The surface this binder covers has a nonpolar middle of methionine and phenylalanine side chains, bordered by charged and polar groups. It belongs to a thiamine pyrophosphate enzyme N-terminal TPP-binding domain-containing protein from Actinomycetes. All structures here are modelled, and all binding effects are predicted from them rather than measured.

Target sequence: MSAPTVADGIVERLTQWGVGRVFGFAGDGIDPLLAALRRREDEVELVTARHEEMAAFMATGHAKYSGEVGVCLVTQGAGRDHLLNGLYDAKLDRKPVVAIVGQVVSTALGSGYLQEVDLHTLFKDVCAQYVQTVTTPDQLPHVLDDAFRTARATSSPVCVIVLHDVQKADLPEQGQQARYRCHDLAARQARP

Starting binder, 63 residues: DPFIDAMKEFVEAAKLSSDNEELKKRLDDAFDEMVENLDDEDIMDRIEEKIMEIQYEIKRENQ

This is the structural model for those sequences.
């Protein structure tokens, strides 16, 4: 069996949480995730905005309109303030949104740890309920599931940061098990 | 068209957040213009910006 990547694992978790539509803005930091989504486009539909904060606005709108968790996919780039504006919309309106943020690691400087800290600090206020970085492949299912649980429980935006190189890495067998089917777990939580 | 469906969702949610009938009309007009220009990426890009600007105006009025 060929090993799925962390990016494949992200798409698998999205399907298990019942996410049928995600809103993205293309960028180098999430190229592996975009490729994984394309491989499963019949299960999860990617809607690509032309501006990064519009992806966050549309995810928030989807949460408002459908009552489901909104999901946006963005990369860290020059327009960081614009992305935050979109997420503040979800925060102020109290809507569950999971932002998956791709981060490109600078291998020339060996400074990925410092950039990781910068992004965590950047999102700390807008996504106060949950900001976590997936730095190793085995963290992916736990971190993403906790993000979804938190967004739903608090009706708030949350942030999951996934390093570009981590997205390409093989996902350990434990993270591939069907026992992480969040539909079964979420069905135990009553909603009016 | 999934993008248009999603944009309609956003526009309707934004209208619910506003009591300003002029801003709501500008959202509807911008969305209608977007639907009329689906195949022109430059126009679509500018209309997406216009819709975001209207959303920012709604947010400023709500503070």
């Amino acid at each position: 069996m060929s090993a799925p990547t962390v990016a494949d694992g992200i798409v698998e978790r999205l399907t298990q949480w019942g996410v049928g539509r995600v809103f993205g803005f293309a960028g180098d930091g999430i190229d592996p995730l975009l490729a994984a989504l394309r491989r499963r486009e019949d299960e999860v539909e990617l809607v690509t905005a032309r501006h990064e904060e519009m992806a966050a606005f549309m995810a928030t709108g989807h949460a408002k309109y459908s009552g489901e968790v909104g999901v946006c996919l963005v990369t860290q780039g020059a327009g960081r303030d614009h992305l935050l504006n979109g997420l503040y919309d979800a925060k102020l309106d109290r809507k569950p949104v999971v932002a998956i943020v791709g981060q490109v690691v600078s291998t020339a400087l060996g400074s990925g740890y410092l950039q990781e800290v910068d992004l965590h600090t950047l999102f700390k206020d807008v996504c106060a309920q949950y900001v976590q970085t997936v730095t190793t492949p085995d963290q992916l299912p736990h971190v993403l599931d906790d993000a979804f649980r938190t967004a739903r429980a608090t009706s708030s935006p949350v942030c999951v940061i996934v390093l570009h190189d981590v997205q390409k890495a093989d996902l350990p067998e434990q993270g591939q098990q069907a026992r992480y089917r969040c539909h079964d777990l979420a069905a135990r939580q009553a909603r009016p | 068209d999934p993008f248009i469906d999603a944009m309609k969702e956003f526009v309707e949610a934004a209208k619910l957040s506003s009591d300003n009938e002029e801003l709501k009309k500008r959202l509807d007009d911008a969305f209608d213009e977007m639907v009329e220009n689906l195949d022109d990426e430059d126009i679509m890009d500018r209309i997406e910006e216009k819709i975001m600007e209207i959303q920012y105006e709604i947010k400023r009025e709500n503070q």

The binder's first helix lays Phe3, Met7 and Phe10 across target Val47, Met54, Phe57 and Met58. Its third helix brings acidic side chains to target Arg50 and His51, then continues past Phe57 toward Asp89. Each variant is made from, and compared with, the best design so far, called the baseline.

The first variant changes Ala6 to Ser. Predicted verdict: neutral. This first-helix residue still rests on target Phe23, and its new hydroxyl hydrogen-bonds to Arg21. Elsewhere, binder Tyr56 loses its hydrogen bond to target Asn85, which may offset the addition. The starting design remains the baseline.

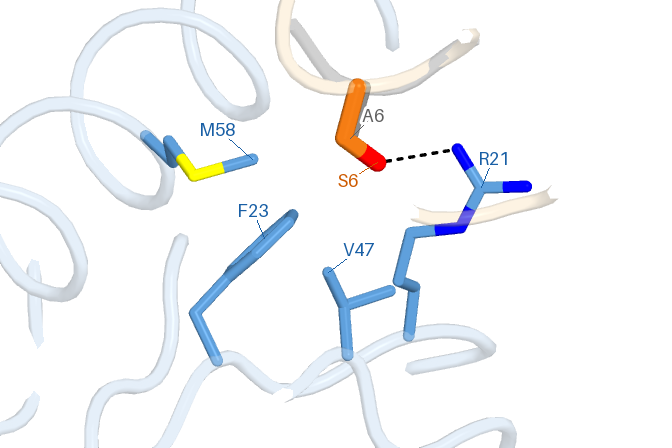
Ala6 to Ser, with the old side chain gray, the new one orange, and target residues including Arg21 and Phe23 blue. Throughout, dashed lines are the polar contacts of just the one model drawn; the text follows the consensus of the predictions, so the two can differ.

The variant combining Asp1 to Ser, Pro2 to Val and Ala6 to Ser is expected to bind more strongly than the baseline. Position 1 makes no lasting contact in either form. Where proline touches only target Glu45, valine also reaches Arg21 and Val47. Binder Ser6 again bonds to target Arg21, and binder Lys59 now meets target Asp89. Broader coverage of the target's strands plausibly helps, though valine's share is not isolated. All three mutations are carried forward.

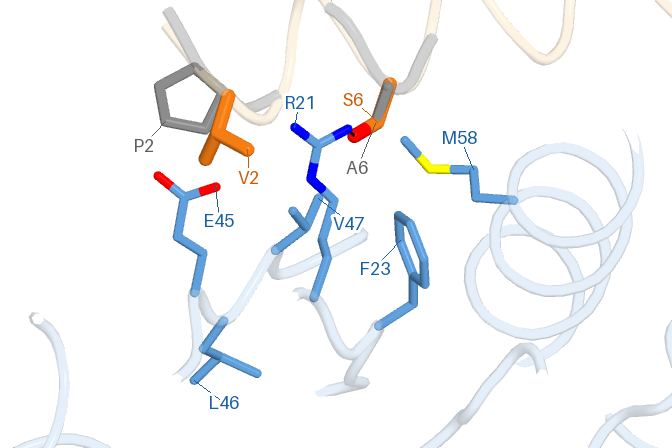
Ala6 to Ser and Pro2 to Val beside target Arg21, Phe23, Glu45 and Val47.

Computationally, the binder carrying Glu9 to Leu and Glu49 to Leu binds far less favorably than the baseline. In the baseline, Glu9 forms a salt bridge with target Arg21, hydrogen-bonds to His62 and leans on Tyr65, while binder Glu49 touches target His51. Leucine can supply neither polar bond, a likely cost, but the variant cannot be placed reliably and its contacts are unknown. Both mutations are dropped.

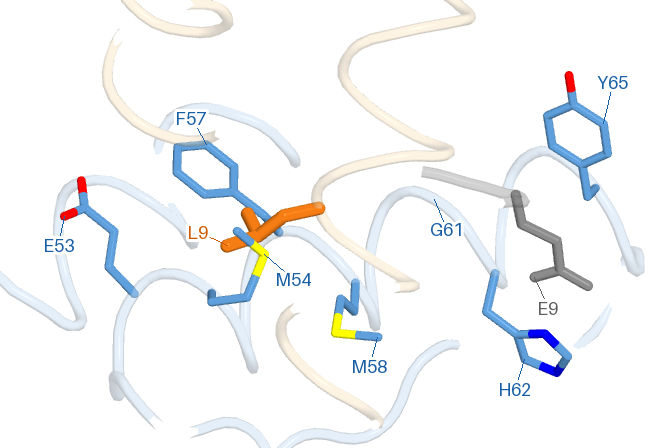
Glu9 to Leu, laid onto the baseline's pose, with target Met58, His62 and Tyr65.

With Phe10 to Gln, predicted affinity falls steeply. Glutamine still touches target Phe57 and adds Met58, while binder Glu48 loses its hydrogen bond to the backbone of target His51. A polar amide is probably a poor substitute for an aromatic ring on this oily patch. Phe10 stays.

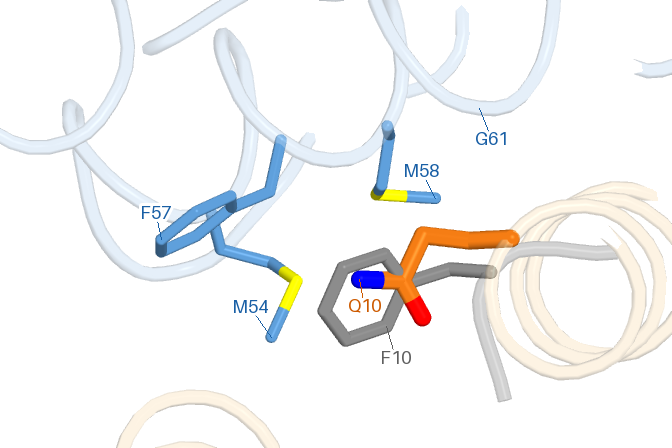
Phe10 to Gln among target Met54, Phe57 and Met58.

Relative to the baseline, Glu48 to Met seems in the model to strongly disfavor complex formation. The glutamate pairs with target Arg50 and hydrogen-bonds to the backbone of Arg50 and His51. Methionine merely lies against these two, and binder Asp45 and Glu49 lose hold of target His51. A new salt bridge from binder Asp45 to target Arg50 apparently cannot replace a carboxylate fitted to this loop. Glu48 is retained.

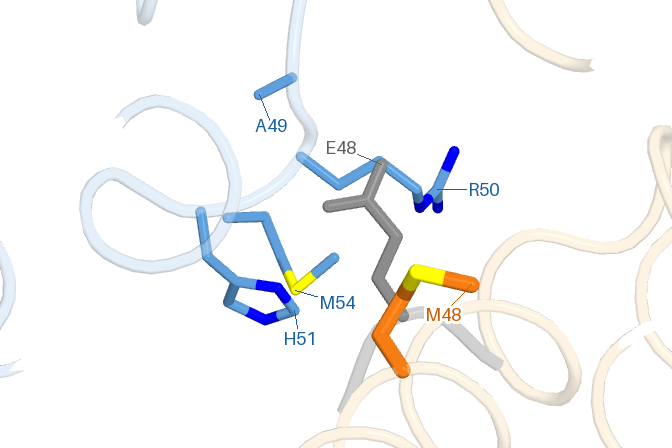
Glu48 to Met at target Ala49, Arg50, His51 and Met54.

The next variant pairs Glu9 to His with Glu41 to Arg. Predicted verdict: a large loss. Histidine keeps the contact with target Tyr65 but not the bonds to Arg21 and His62. At binder position 41, a salt bridge to target Arg50 gives way to a glancing contact between like charges. Either lost charge pair could be responsible, and neither mutation is kept.

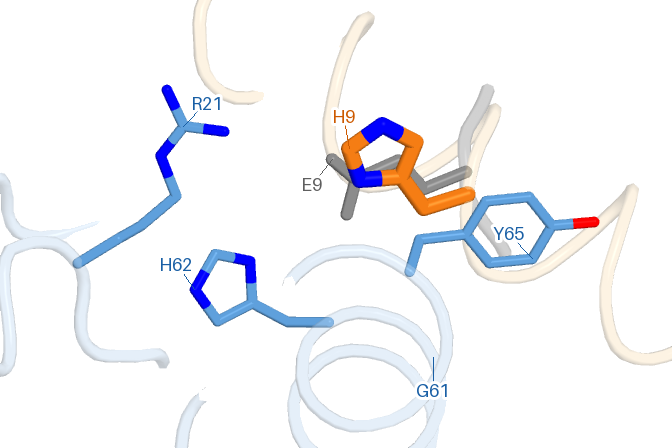
Glu9 to His near target Arg21, His62 and Tyr65.

The Lys59 to Leu variant is predicted to show stronger binding than the baseline. Near the end of the third helix, leucine gives up lysine's salt bridge with target Asp89, stays in contact with that residue, and reaches Phe57. Covering more of the aromatic ring appears to be worth more than this charge pair. Leu59 joins the baseline.

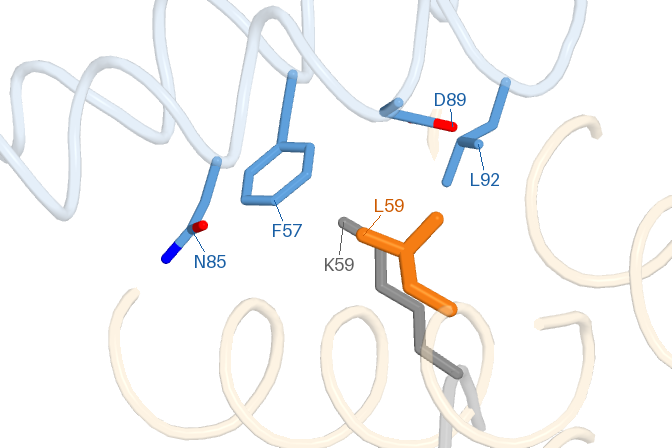
Lys59 to Leu beside target Phe57 and Asp89.

In the calculations, the binder carrying Ile4 to Val and Ala13 to Val binds more favorably than the baseline. Position 4 has no persistent target contact before or after. At position 13, alanine touches target Lys64, and the larger valine spans both Lys64 and Tyr65. That added nonpolar contact is a plausible cause, although the two mutations are not tested apart. Both are carried forward.

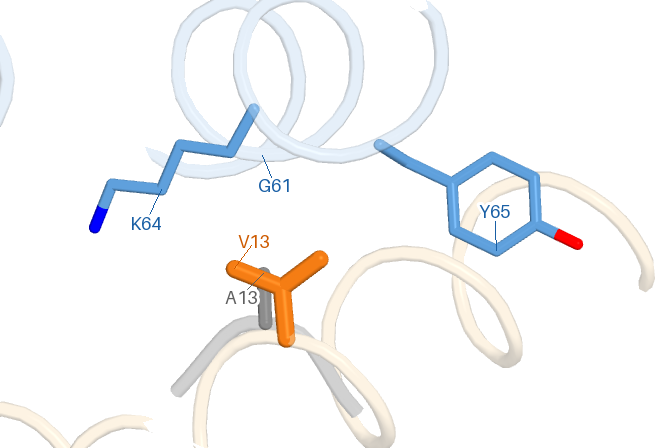
Ala13 to Val beside target Gly61, Lys64 and Tyr65.

With Gln55 to Leu, computed affinity drops sharply. Both side chains lie against target Phe57, but only glutamine hydrogen-bonds to Asp89. Losing that bond with nothing in return may contribute, as may the fit of a branched side chain in place of an unbranched one. The baseline keeps Gln55.

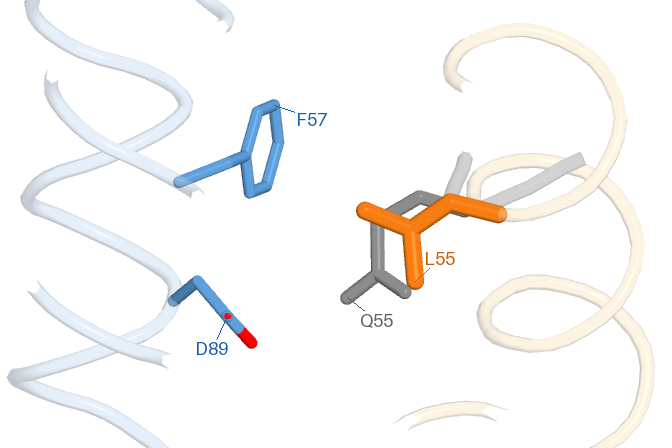
Gln55 to Leu with target Phe57 and Asp89.

Against the baseline, Asp40 to Ser, Glu41 to Asp and Glu49 to Leu together seem to leave modelled complex formation about unchanged. Binder position 40, in a loop, makes no steady contact either way. The shorter acid at 41 preserves the salt bridge to target Arg50, and leucine touches target His51 as glutamate does. This tolerance points to position 9 as the likelier source of the earlier double-leucine loss. None of the three is adopted.

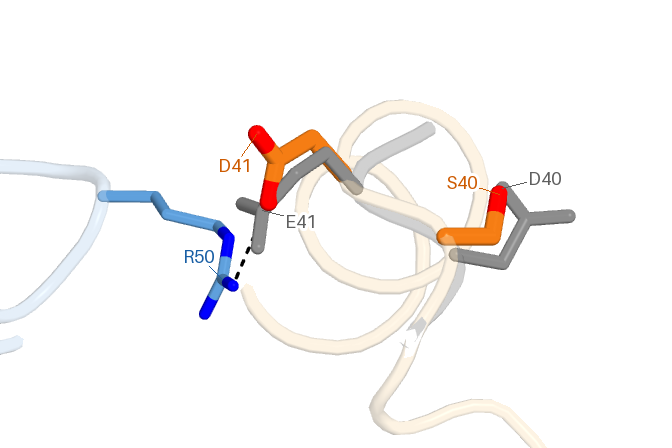
Glu41 to Asp and Asp40 to Ser with target Arg50.

Another variant combines Met7 to Ala with Glu49 to Asp. Predicted verdict: a large loss. In the baseline, Met7 sits against target Met54 and Met58, and binder Glu49 against target His51. Alanine would leave the methionine patch less well covered, but no dependable bound arrangement emerges, and the shorter acid may also matter. Both mutations are discarded.

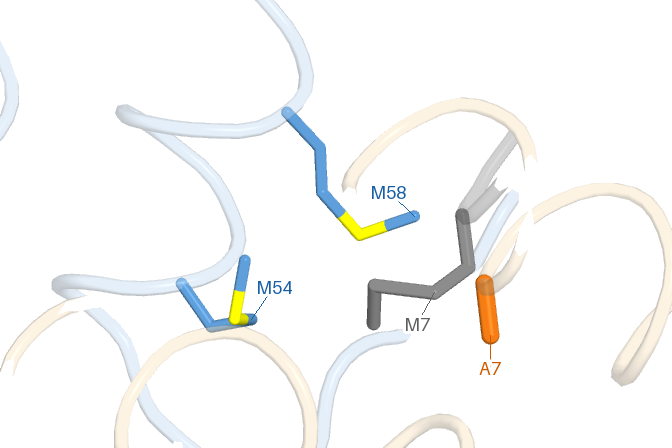
Met7 to Ala, laid onto the baseline's pose, with target Met54 and Met58.

The variant with Glu9 to Ile and Glu49 to Lys is expected to bind far more weakly than the baseline. Its position on the target is too uncertain to read contacts from. Isoleucine cannot reproduce glutamate's bonds to target Arg21 and His62, which fits the other losses involving position 9, though reversing the charge beside target His51 could add to the cost. The baseline stands.

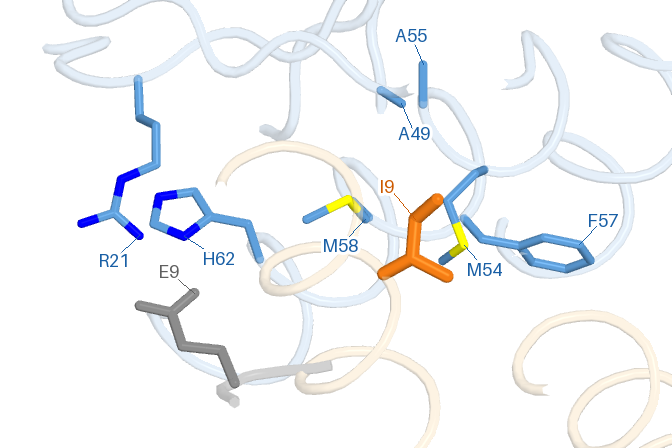
Glu9 to Ile, superimposed on the baseline's pose, with target Arg21, Met58 and His62.

Computationally, the binder carrying Phe10 to Ile and Met44 to Asp compares very unfavorably with the baseline. The mutations remove the ring that covers target Met54 and Phe57 and the long side chain that lies along target Arg50. Poorer packing at either place is a reasonable inference, but there is no trustworthy model of the complex to decide between them. Neither mutation is kept.

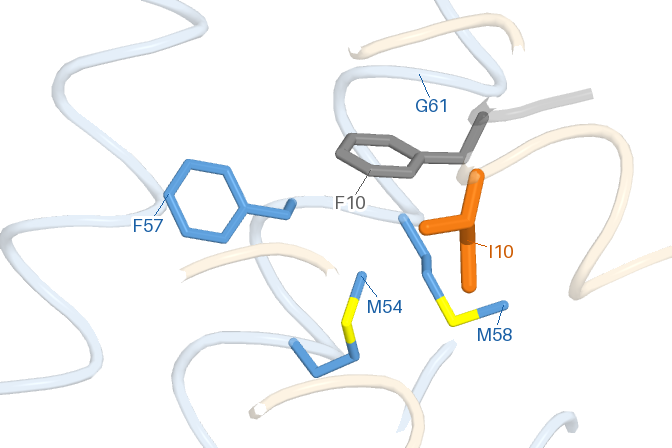
Phe10 to Ile, laid onto the baseline's pose, with target Met54, Phe57 and Met58.

With Phe3 to Tyr and Gln55 to Met, predicted affinity stays about where it is. Tyrosine keeps the ring's contacts with target Val47 and Met58 and adds a hydrogen bond to Arg50. Methionine remains on target Phe57 but, like leucine, lacks the bond to Asp89. Either the tyrosine compensates or unbranched methionine fits better than leucine; the pair does not settle which. The baseline is unchanged.

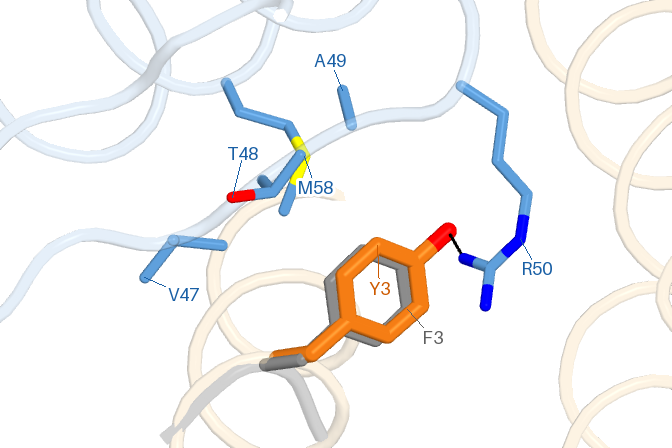
Phe3 to Tyr near target Val47, Arg50 and Met58.

Relative to the baseline, Phe3 to Tyr with Glu41 to Asp seems to have little effect on predicted complex formation. Here tyrosine touches target Val47 and Thr48, leaves Met58 and makes no bond to Arg50. Binder Asp41 keeps the salt bridge to that arginine, while binder Asp45 takes over Glu48's. Hydrogen bonds to target His51 shift from binder Asp45 to Glu48 and Glu49, suggesting that these acids can trade partners at little cost. Neither mutation is adopted.

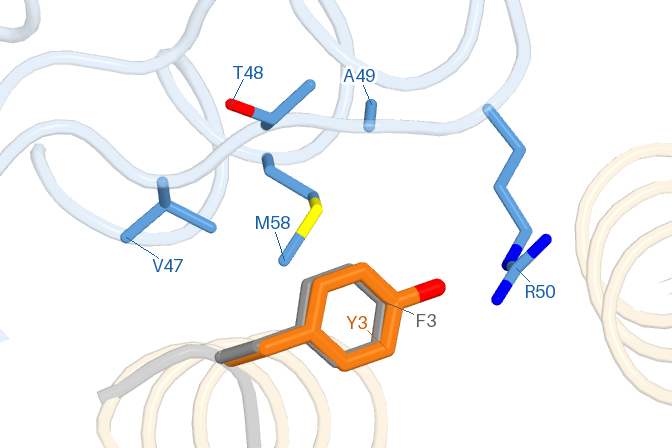
Phe3 to Tyr with target Val47, Thr48 and Met58.

The best design overall carries Asp1 to Ser, Pro2 to Val, Ile4 to Val, Ala6 to Ser, Ala13 to Val and Lys59 to Leu, and its predicted binding is far better than the starting binder's.

Final sequence: SVFVDSMKEFVEVAKLSSDNEELKKRLDDAFDEMVENLDDEDIMDRIEEKIMEIQYEILRENQ

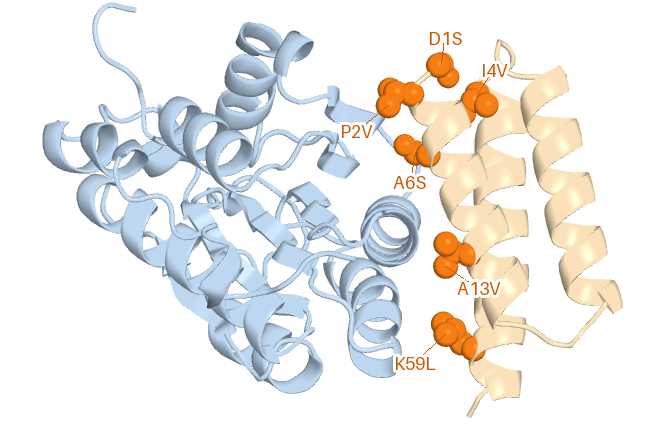
The whole final complex, with the target pale blue, the binder pale orange and side chains that differ from the start as orange spheres.

For this target, the predictions favor a nonpolar center held between well-placed acids. Binder Met7, Phe10 and Met52 cover the patch formed by target Met54, Phe57 and Met58, with an aromatic ring at binder position 3 alongside. Binder Glu9 engages target Arg21 and His62, and binder Glu48 grips the target loop at Arg50 and His51, supported by either acid at binder position 41. At the edges, the predictions favor modest nonpolar side chains: leucine at 59 and, as parts of combined changes, valine at 2 and 13. They argue against replacing Glu9 or Glu48, making position 10 polar, or putting leucine in place of Gln55. Alanine at 7, isoleucine at 10, arginine at 41, aspartate at 44, and aspartate or lysine at 49 also warrant caution, although each appears only beside a second mutation.